Mutating a nanobody against a Nocardia cupin

The surface that the nanobody covers on this Nocardia cupin is built from several β-strands and the loops and short helical stretches around them. It mixes hydrophobic side chains with histidines, arginines and acidic residues. The binder is a single antibody domain (VHH) of 119 residues, with three binding loops, CDR1 to CDR3. All structures and binding effects described here are computed, and however plausible, none has been measured.

Target sequence: MSQTPIDLFDSGLHFRPDGNVRAGERRMSTGSDGWQLATFHVETNADVHADHWEVHPSSEEAVCCLSGAMRLYLRPEHPGDDETMVHLTSGTAYVVPRGRWHRIELDQPSDIMSIGLRGGTRREPVARSVAE

Starting nanobody: EVQLVESGGGLVQPGGSLRLSCAASGRTFSLYEMGWFRQAPGQEREFVALIRTRGGKTDYSDSAKGRFTISRDNAKNTVYLQMNSLKPEDTGVYFCAADDLVSWADNYWGQGTQVTVSS

Structure prediction before any mutation:
């Protein structure tokens, strides 16, 4: 790693199983093992895919709010369960359990840090407005 | 959901040029890392070029450096690959790819566009 600080909004971090940490690694060029950290600035609900649920069957995901404010929703697992909603504000994080469908809505422009393992993630649209 | 549609492929002589386009729809394009990959028959898909989300920082495979240029137009939700000095070894199906850094989902892939470099 160079002596220059890493701009996390330009590069992610990759925490390799051998204990090494790398930055600037291209996510698209190769599959990689180990945990990854990505940071992004978001302005709108479209930026965070508020219209889709997402699930990570291979790992938990830490969702961290570095600045701003947002709501994280966990989809009910069983009929009759209450929807879980978590407020995230600057300096807070929520660890999404493995296999739980979740989505985010923004209350204001935010900086998000997400930590997880790549692999097997699926998405579903939030329920359609017409029975289909 | 993001759909990627490649265009601009074709038959070209060695030393020639082609410009590939990849139109993206359905999502905030500026948050995607965009890339081009290619695949010859019977071979694995190989990396050609990528362009990052913010500053247009780019990276290229060794075979593409100096000959290919990736660029993006965020207003048009389009990424381009300018291919110059084409060689027969560049023949293959070229795929556009999008990696949504907000999500840990696998890359989105286009259906590909054929590039054939032959005399």
């Amino acid at each position: 790693m160079s002596q220059t600080p890493i701009d996390l909004f330009d590069s992610g971090l990759h925490f390799r199983p051998d204990g090494n940490v790398r930055a600037g690694e291209r996510r698209m060029s190769t599959g990689s093992d180990g945990w990854q950290l990505a940071t992004f600035h978001v302005e709108t609900n479209a930026d965070v895919h508020a219209d889709h649920w997402e699930v990570h069957p291979s790992s938990e995901e830490a969702v961290c709010c570095l600045s701003g404010a947002m709501r994280l929703y966990l989809r009910p697992e069983h009929p009759g369960d209450d929807e879980t909603m978590v407020h995230l504000t600057s300096g807070t994080a929520y660890v999404v359990p493995r296999g739980r469908w979740h989505r985010i809505e923004l209350d204001q422009p935010s900086d998000i840090m997400s930590i997880g393992l790549r692999g097997g993630t699926r998405r579903e649209p939030v329920a359609r407005s017409v029975a289909e | 959901e993001v759909q990627l549609v490649e265009s601009g492929g074709g038959l070209v002589q060695p030393g020639g040029s082609l410009r590939l386009s990849c139109a993206a729809s359905g999502r905030t394009f500026s948050l995607y890392e965009m890339g081009w990959f290619r695949q010859a028959p019977g071979q694995e898909r190989e990396f050609v070029a990528l362009i990052r989300t913010r500053g247009g920082k780019t990276d290229y495979s060794d075979s593409a450096k100096g000959r290919f240029t990736i660029s993006r137009d965020n207003a048009k939700n389009t990424v381009y690959l300018q291919m110059n000095s084409l060689k027969p070894e560049d023949t293959g199906v070229y795929f556009c790819a999008a990696d949504d850094l907000v999500s840990w989902a696998d890359n989105y892939w286009g259906q590909g566009t054929q590039v054939t470099v032959s005399s």

Residues are numbered sequentially along each chain, without an antibody numbering scheme. Each round mutates the incumbent, the best design up to that point, and is compared with it.

Round 1 tests Glu33→Arg + Leu101→Phe. Glu33, in CDR1, grazes target Arg27 and Met28, while Leu101, in CDR3, lies lightly against target Ala38 and Phe40. The pair comes out behind in the prediction, with no reliable binding pose. A positive charge beside a target arginine may be unwelcome, as may the bulkier ring, but their effects cannot be separated.

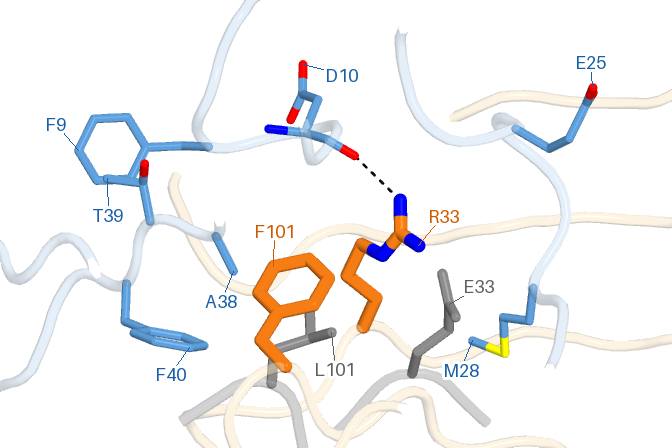
Glu33→Arg + Leu101→Phe near target Met28, Ala38 and Phe40, with old side chains in gray, new ones in orange and target residues in blue. The close-ups each come from a single predicted structure, whose polar contacts are dashed; only those that persist from model to model count as bonds in the text.

Round 2 makes Ser103→Lys + Asp106→Pro in CDR3. The serine hydrogen-bonds to target Glu54 and Arg123, and the aspartate skims the target loop from Arg118 to Gly120. Predicted binding is reduced, and the model cannot place the binder with confidence. Lysine may be too long for the serine's niche, and proline restricts the backbone.

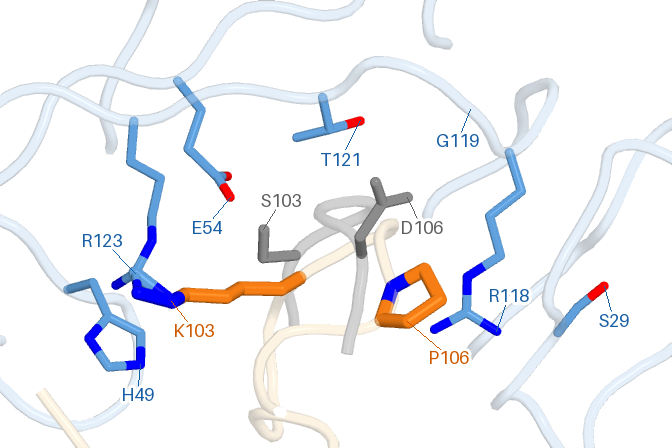
Ser103→Lys + Asp106→Pro with target Glu54, Arg118 and Arg123.

Round 3 introduces Thr28→Trp + Arg54→Phe + Asp99→Trp + Val102→Phe. Thr28 hydrogen-bonds to target Asp47, and Arg54, in CDR2, rests on target Phe9 and bonds to its backbone. Asp99 touches target Met28 and forms a salt bridge with target Arg118, while Val102 sits against target Phe40, Val48 and His49. The set is predicted to be damaging. No clear pose emerges, perhaps because so many aromatic rings crowd the interface while displacing polar bonds.

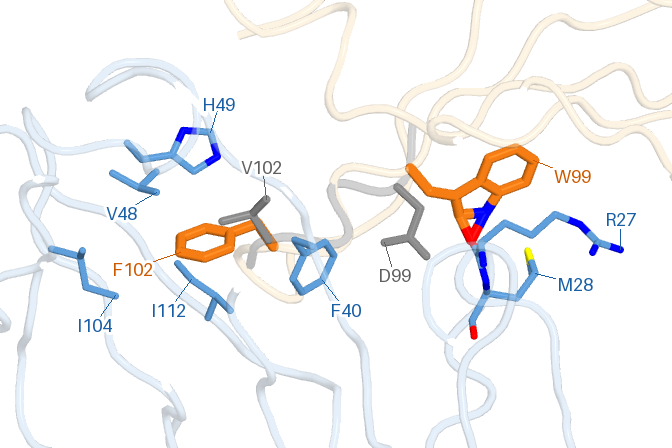
Val102→Phe + Asp99→Trp with target Met28, Phe40, Val48 and His49.

Round 4 tries Arg52→Val + Asp99→Gly, replacing a CDR2 residue that hydrogen-bonds to the backbone of target Gly24 and the aspartate paired with target Arg118. The change is predicted to be neutral, so the incumbent stays. Val52 has no lasting contact, and Gly99 only brushes target Met28. Binder Phe29, Tyr32 and Leu101 gain packing on target Ala46, Arg26 and Phe40 respectively, which may offset the lost polar bonds and a loosened hold on target His49 and Arg123.

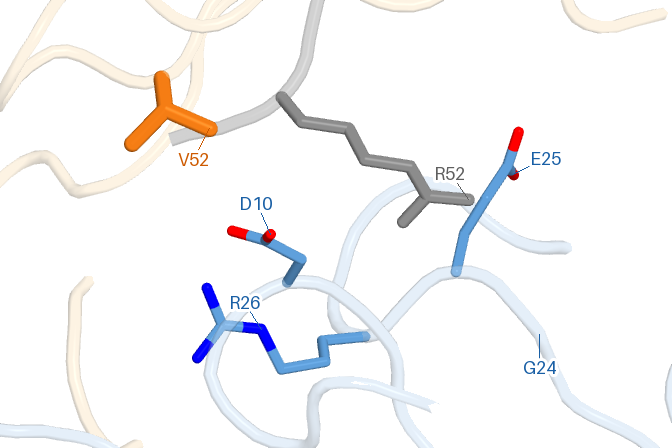
Arg52→Val with target Gly24, Glu25 and Arg26.

In round 5 the mutations are Leu50→Trp + Arg54→Val + Ala105→Tyr. Leu50, in CDR2, leans on target Arg26, and Arg54 on target Phe9. Ala105, in CDR3, lies against target Thr121 and bonds through its backbone to target Arg118. The design falls behind in the prediction and has no dependable pose. The large rings may not fit, and valine cannot supply the arginine's side-chain hydrogen bonds.

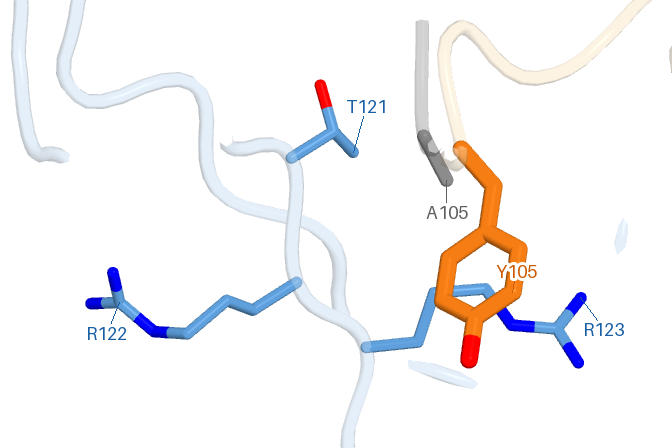
Ala105→Tyr with target Thr121, Arg122 and Arg123.

Round 6 combines Arg54→His + Val102→Asn + Ser103→Gly. These positions hold, in order, target Phe9, the patch around target Phe40 and Val48, and target Glu54 and Arg123. Predicted binding is sharply reduced, leaving the binder's placement uncertain. A polar amide on a hydrophobic patch and the loss of the neighboring hydroxyl could together unseat CDR3, though the histidine may contribute.

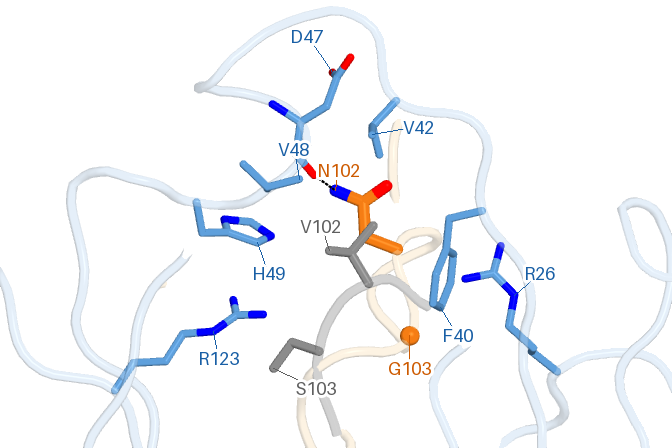
Val102→Asn + Ser103→Gly with target Phe40, Val48, His49 and Arg123.

Round 7 applies Arg27→Tyr + Ala97→Ser + Val102→Tyr + Tyr108→Ile. Binder Arg27, in CDR1, hydrogen-bonds to target His49 and His52 and pairs with target Asp51, though it lies near the like charge of target Arg123. Ala97 grazes target Met28, Val102 occupies the Phe40 patch, and Tyr108 packs and hydrogen-bonds against target Arg123. The combination is predicted to be deleterious, with no settled pose. Lost polar bonds and an oversized ring at 102 are both plausible causes.

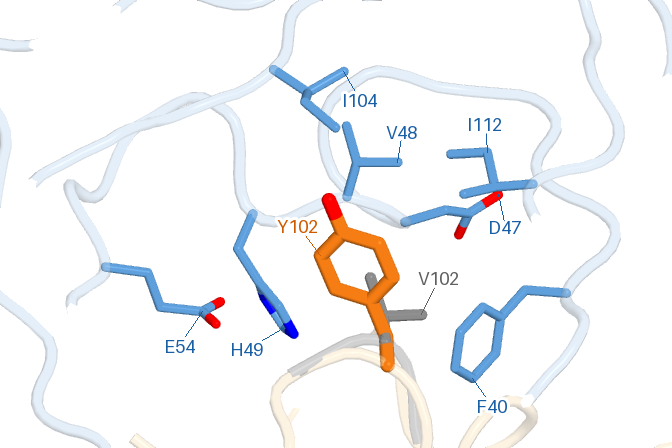
Val102→Tyr with target Phe40, Val48 and His49.

Round 8 tests Arg27→Asn + Leu101→Tyr, changing the binder arginine that reaches target His49, Asp51 and His52 and the leucine beside target Phe40. It comes out behind in the prediction. Tyr101 packs against target Arg26 and Phe40, but Asn27 makes no steady contact. The added packing apparently does not repay the loss of the arginine's interactions.

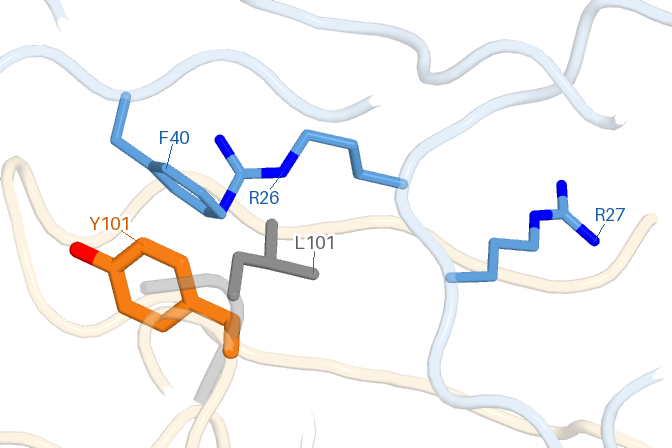
Leu101→Tyr with target Arg26, Arg27 and Phe40.

Round 9 makes Tyr32→Leu + Glu33→Pro + Arg52→Gly + Asp99→Glu. Tyr32 skims target His49, and Glu33 skims target Arg27 and Met28. Arg52 bonds to the backbone of target Gly24, and Asp99 pairs with target Arg118. The result is a predicted loss, without a trustworthy pose. Proline and glycine could disturb the loop backbones, but the contacts do not identify a cause.

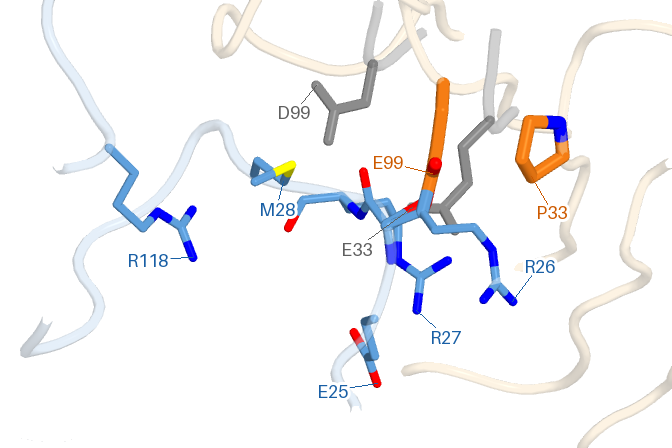
Asp99→Glu + Glu33→Pro with target Arg27, Met28 and Arg118.

Round 10 introduces Arg52→Asn + Gly55→Ser + Asn107→Pro. Arg52 has its bond to target Gly24, and Gly55, also in CDR2, has no regular partner. Asn107, in CDR3, touches target Met28 and hydrogen-bonds to target Arg118. This design comes out ahead in the prediction and becomes the incumbent, carrying all three mutations forward. Asn52 lies lightly against target Phe9 and Asp10, and Ser55 against Asp10. Pro107 keeps the contact with target Met28 and binder Ala97 joins it, while binder Ser103 loses its bond to target Arg123. Small polar residues may suit the Asp10 loop, but these modest contacts do not fully explain the gain.

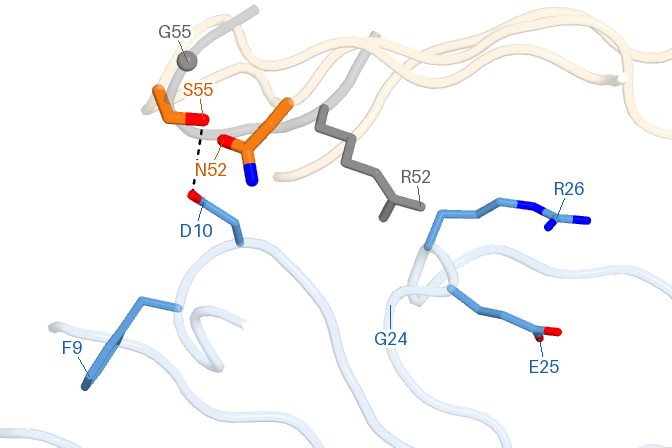
Arg52→Asn + Gly55→Ser with target Phe9, Asp10 and Gly24.

Round 11 tries Ser30→Phe + Ala98→Gly, at a CDR1 position just touching target His49 and a CDR3 position just touching target Met28. Predicted binding is reduced. Phe30 packs on His49 and Gly98 still grazes Met28, but binder Trp104 loses contact with target Gly116. A more flexible CDR3, or a nudge from the new ring, may shift the tryptophan.

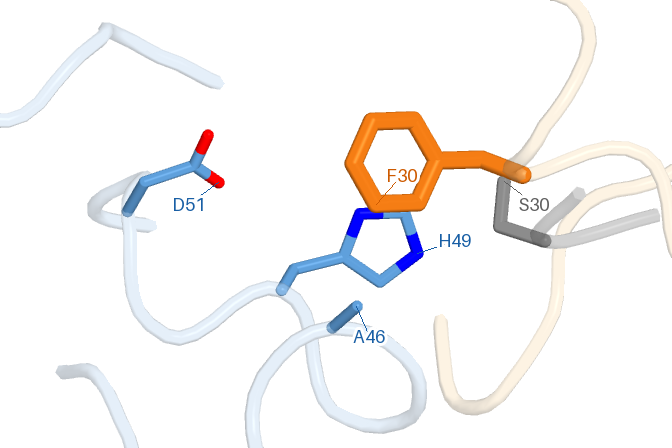
Ser30→Phe with target Ala46, His49 and Asp51.

In round 12 the mutations are Arg54→Thr + Asp106→Leu. In this incumbent Arg54 forms a salt bridge with target Asp47, and Asp106 lies at the edge of target Arg118 and Gly119. The pair is predicted to be severely damaging, and no convincing pose remains. Each mutation removes a charge near an opposite one on the target, which may explain the cost.

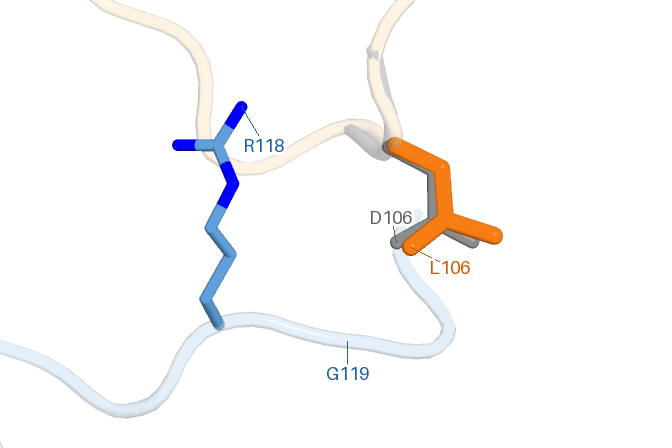
Asp106→Leu with target Arg118 and Gly119.

Round 13 combines Leu50→Pro + Ser103→Gly + Ala105→Val. Leu50 rests on target Arg26, Ser103 hydrogen-bonds to target Glu54, and Ala105 contacts target Arg118 and Thr121. The prediction puts this design behind. Pro50 only brushes target Met28, and Gly103 only target Phe40. Val105 keeps the backbone bond to Arg118 and packs on target Arg123. Binder Lys57 and Trp104 also lose packing on target Asp10 and Ser114, respectively. The missing bond to Glu54 and the looser fit are likely contributors.

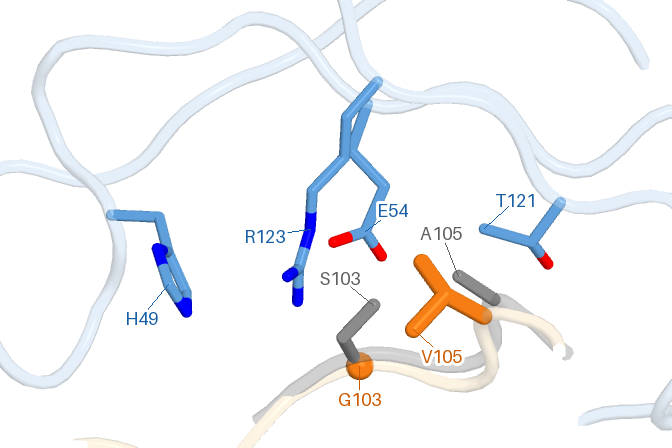
Ala105→Val + Ser103→Gly with target Glu54, Thr121 and Arg123.

Round 14 makes Tyr32→Leu + Glu33→Ala in CDR1. Tyr32 now has no steady contact, whereas Glu33 packs on target Arg27 and Met28 and hydrogen-bonds to their backbone. The pair is predicted to be advantageous, and both mutations enter the incumbent. Leu32 stays clear of the target, Ala33 just reaches Met28, and the pose shifts. Binder Arg27 trades its salt bridge with target Asp51 for backbone bonds to target Ala46 and Asp47, while binder Phe47 and Leu50 leave target Arg26. Smaller side chains may let the nanobody settle differently, although neither mutation is tested alone.

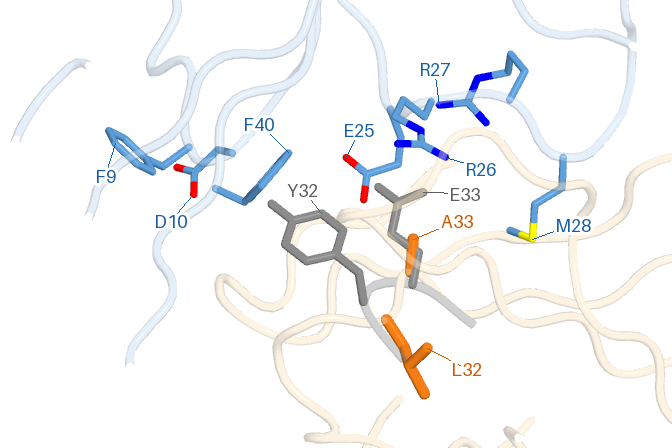
Glu33→Ala + Tyr32→Leu with target Glu25, Arg26, Arg27 and Met28.

Round 15 applies Ser55→Tyr + Leu101→Asn + Val102→Tyr + Trp104→Ser. Ser55 skims target Asp10, the Leu101 backbone bonds to target Arg26, and Val102 sits on the Phe40 patch. Trp104 is enclosed by target residues including Gln36, His56, Gly116 and Thr121, and hydrogen-bonds to target Glu61 and Ser114. A large predicted loss follows, with no credible pose. Emptying the tryptophan's pocket is the likeliest cause, though the other mutations may add to it.

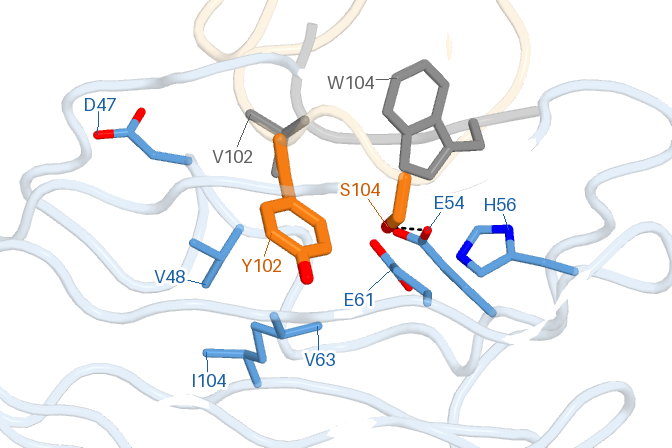
Trp104→Ser + Val102→Tyr with target Val48, Glu54, His56 and Glu61.

Round 16 tests Ser30→Ile + Ala33→Val + Thr53→Val + Pro107→Asp. Ser30 and Thr53 have no steady contacts, Ala33 grazes target Met28, and Pro107 packs on it. Predicted binding is improved, and the incumbent takes all four mutations. Asp107 forms salt bridges with target Arg27 and Arg118, Val33 packs on target Glu25 and Arg27, and Ile30 and Val53 make no steady contact. Binder Leu31 and Arg54 gain packing on target Val42 and His41, while binder Arg27 lets go of target Ala46 and Asp47 and approaches the like charge of target Arg123. An acid between two arginines and a snugger fit at 33 probably outweigh those costs.

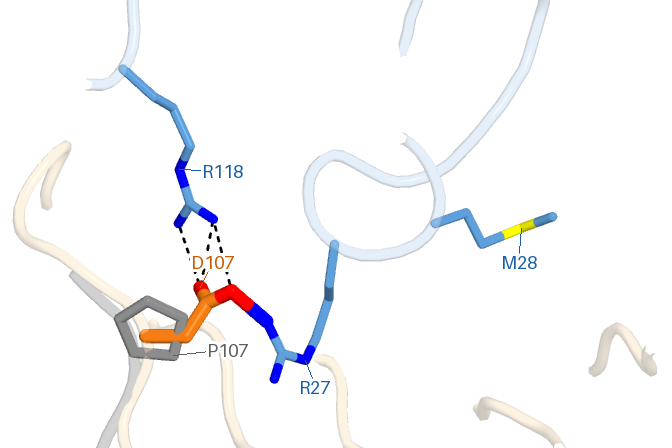
Pro107→Asp with target Arg27, Met28 and Arg118.

Round 17 introduces Ser55→Thr + Leu101→Phe + Trp104→Phe + Asp107→Lys. Ser55 now hydrogen-bonds to target Asp10, Leu101 contacts target Arg26 and Phe40, Trp104 fills its pocket, and Asp107 bridges target Arg27 and Arg118. The design comes out far behind in the prediction, with no well-defined pose. Phenylalanine lacks the tryptophan's ring NH for hydrogen bonding, and lysine brings a positive charge to the arginines. Either could account for much of the loss.

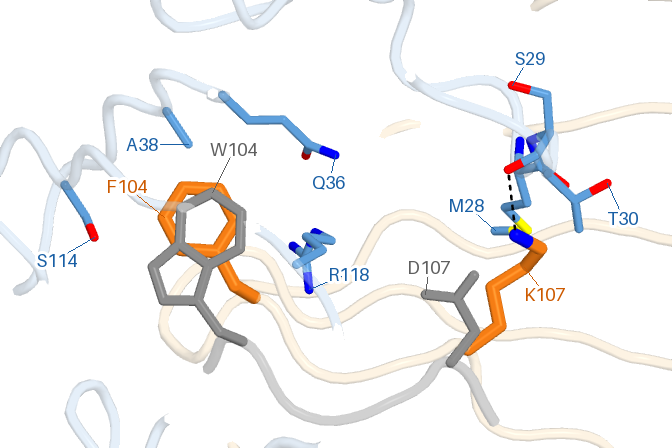
Trp104→Phe + Asp107→Lys with target Gln36, Ser114 and Arg118.

The best design overall is the incumbent from round 16, which is far ahead of the start in the prediction and has a confidently modelled interface. Its net changes are Ser30→Ile + Tyr32→Leu + Glu33→Val + Arg52→Asn + Thr53→Val + Gly55→Ser + Asn107→Asp.

Final nanobody: EVQLVESGGGLVQPGGSLRLSCAASGRTFILLVMGWFRQAPGQEREFVALINVRSGKTDYSDSAKGRFTISRDNAKNTVYLQMNSLKPEDTGVYFCAADDLVSWADDYWGQGTQVTVSS

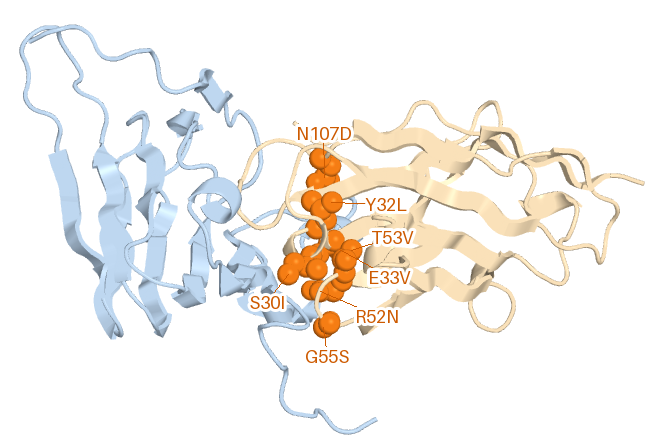
The whole final complex, with the target in pale blue, the binder in pale orange and side chains that differ from the start as orange spheres.

The predictions favor an interface carried by CDR3. Binder position 104 suits tryptophan, which fills a target pocket and hydrogen-bonds to Glu61 and Ser114. Position 102 suits a compact hydrophobic valine against target Phe40 and Val48, with leucine at 101 and a serine at 103 for target Glu54. Aspartates at 99 and 107 complement target Arg26, Arg27 and Arg118, although losing the one at 99 is tolerated in one early combination.

Around this core, the predictions favor a small hydrophobic residue at binder position 33 and small polar residues at 52 and 55. In the final model Asn52 bonds to target Glu25 and the Phe9 backbone, and Ser55 to target Asp10. Binder Arg27 and Arg54 appear worth keeping, since every design replacing either falls behind. The changes to avoid are aromatic rings at 101 or 102, a polar residue at 102, loss of Ser103 or Trp104, and positive charge at 33 or 107 beside the target's arginines. Because every round changes several residues, these preferences are inferences from combinations.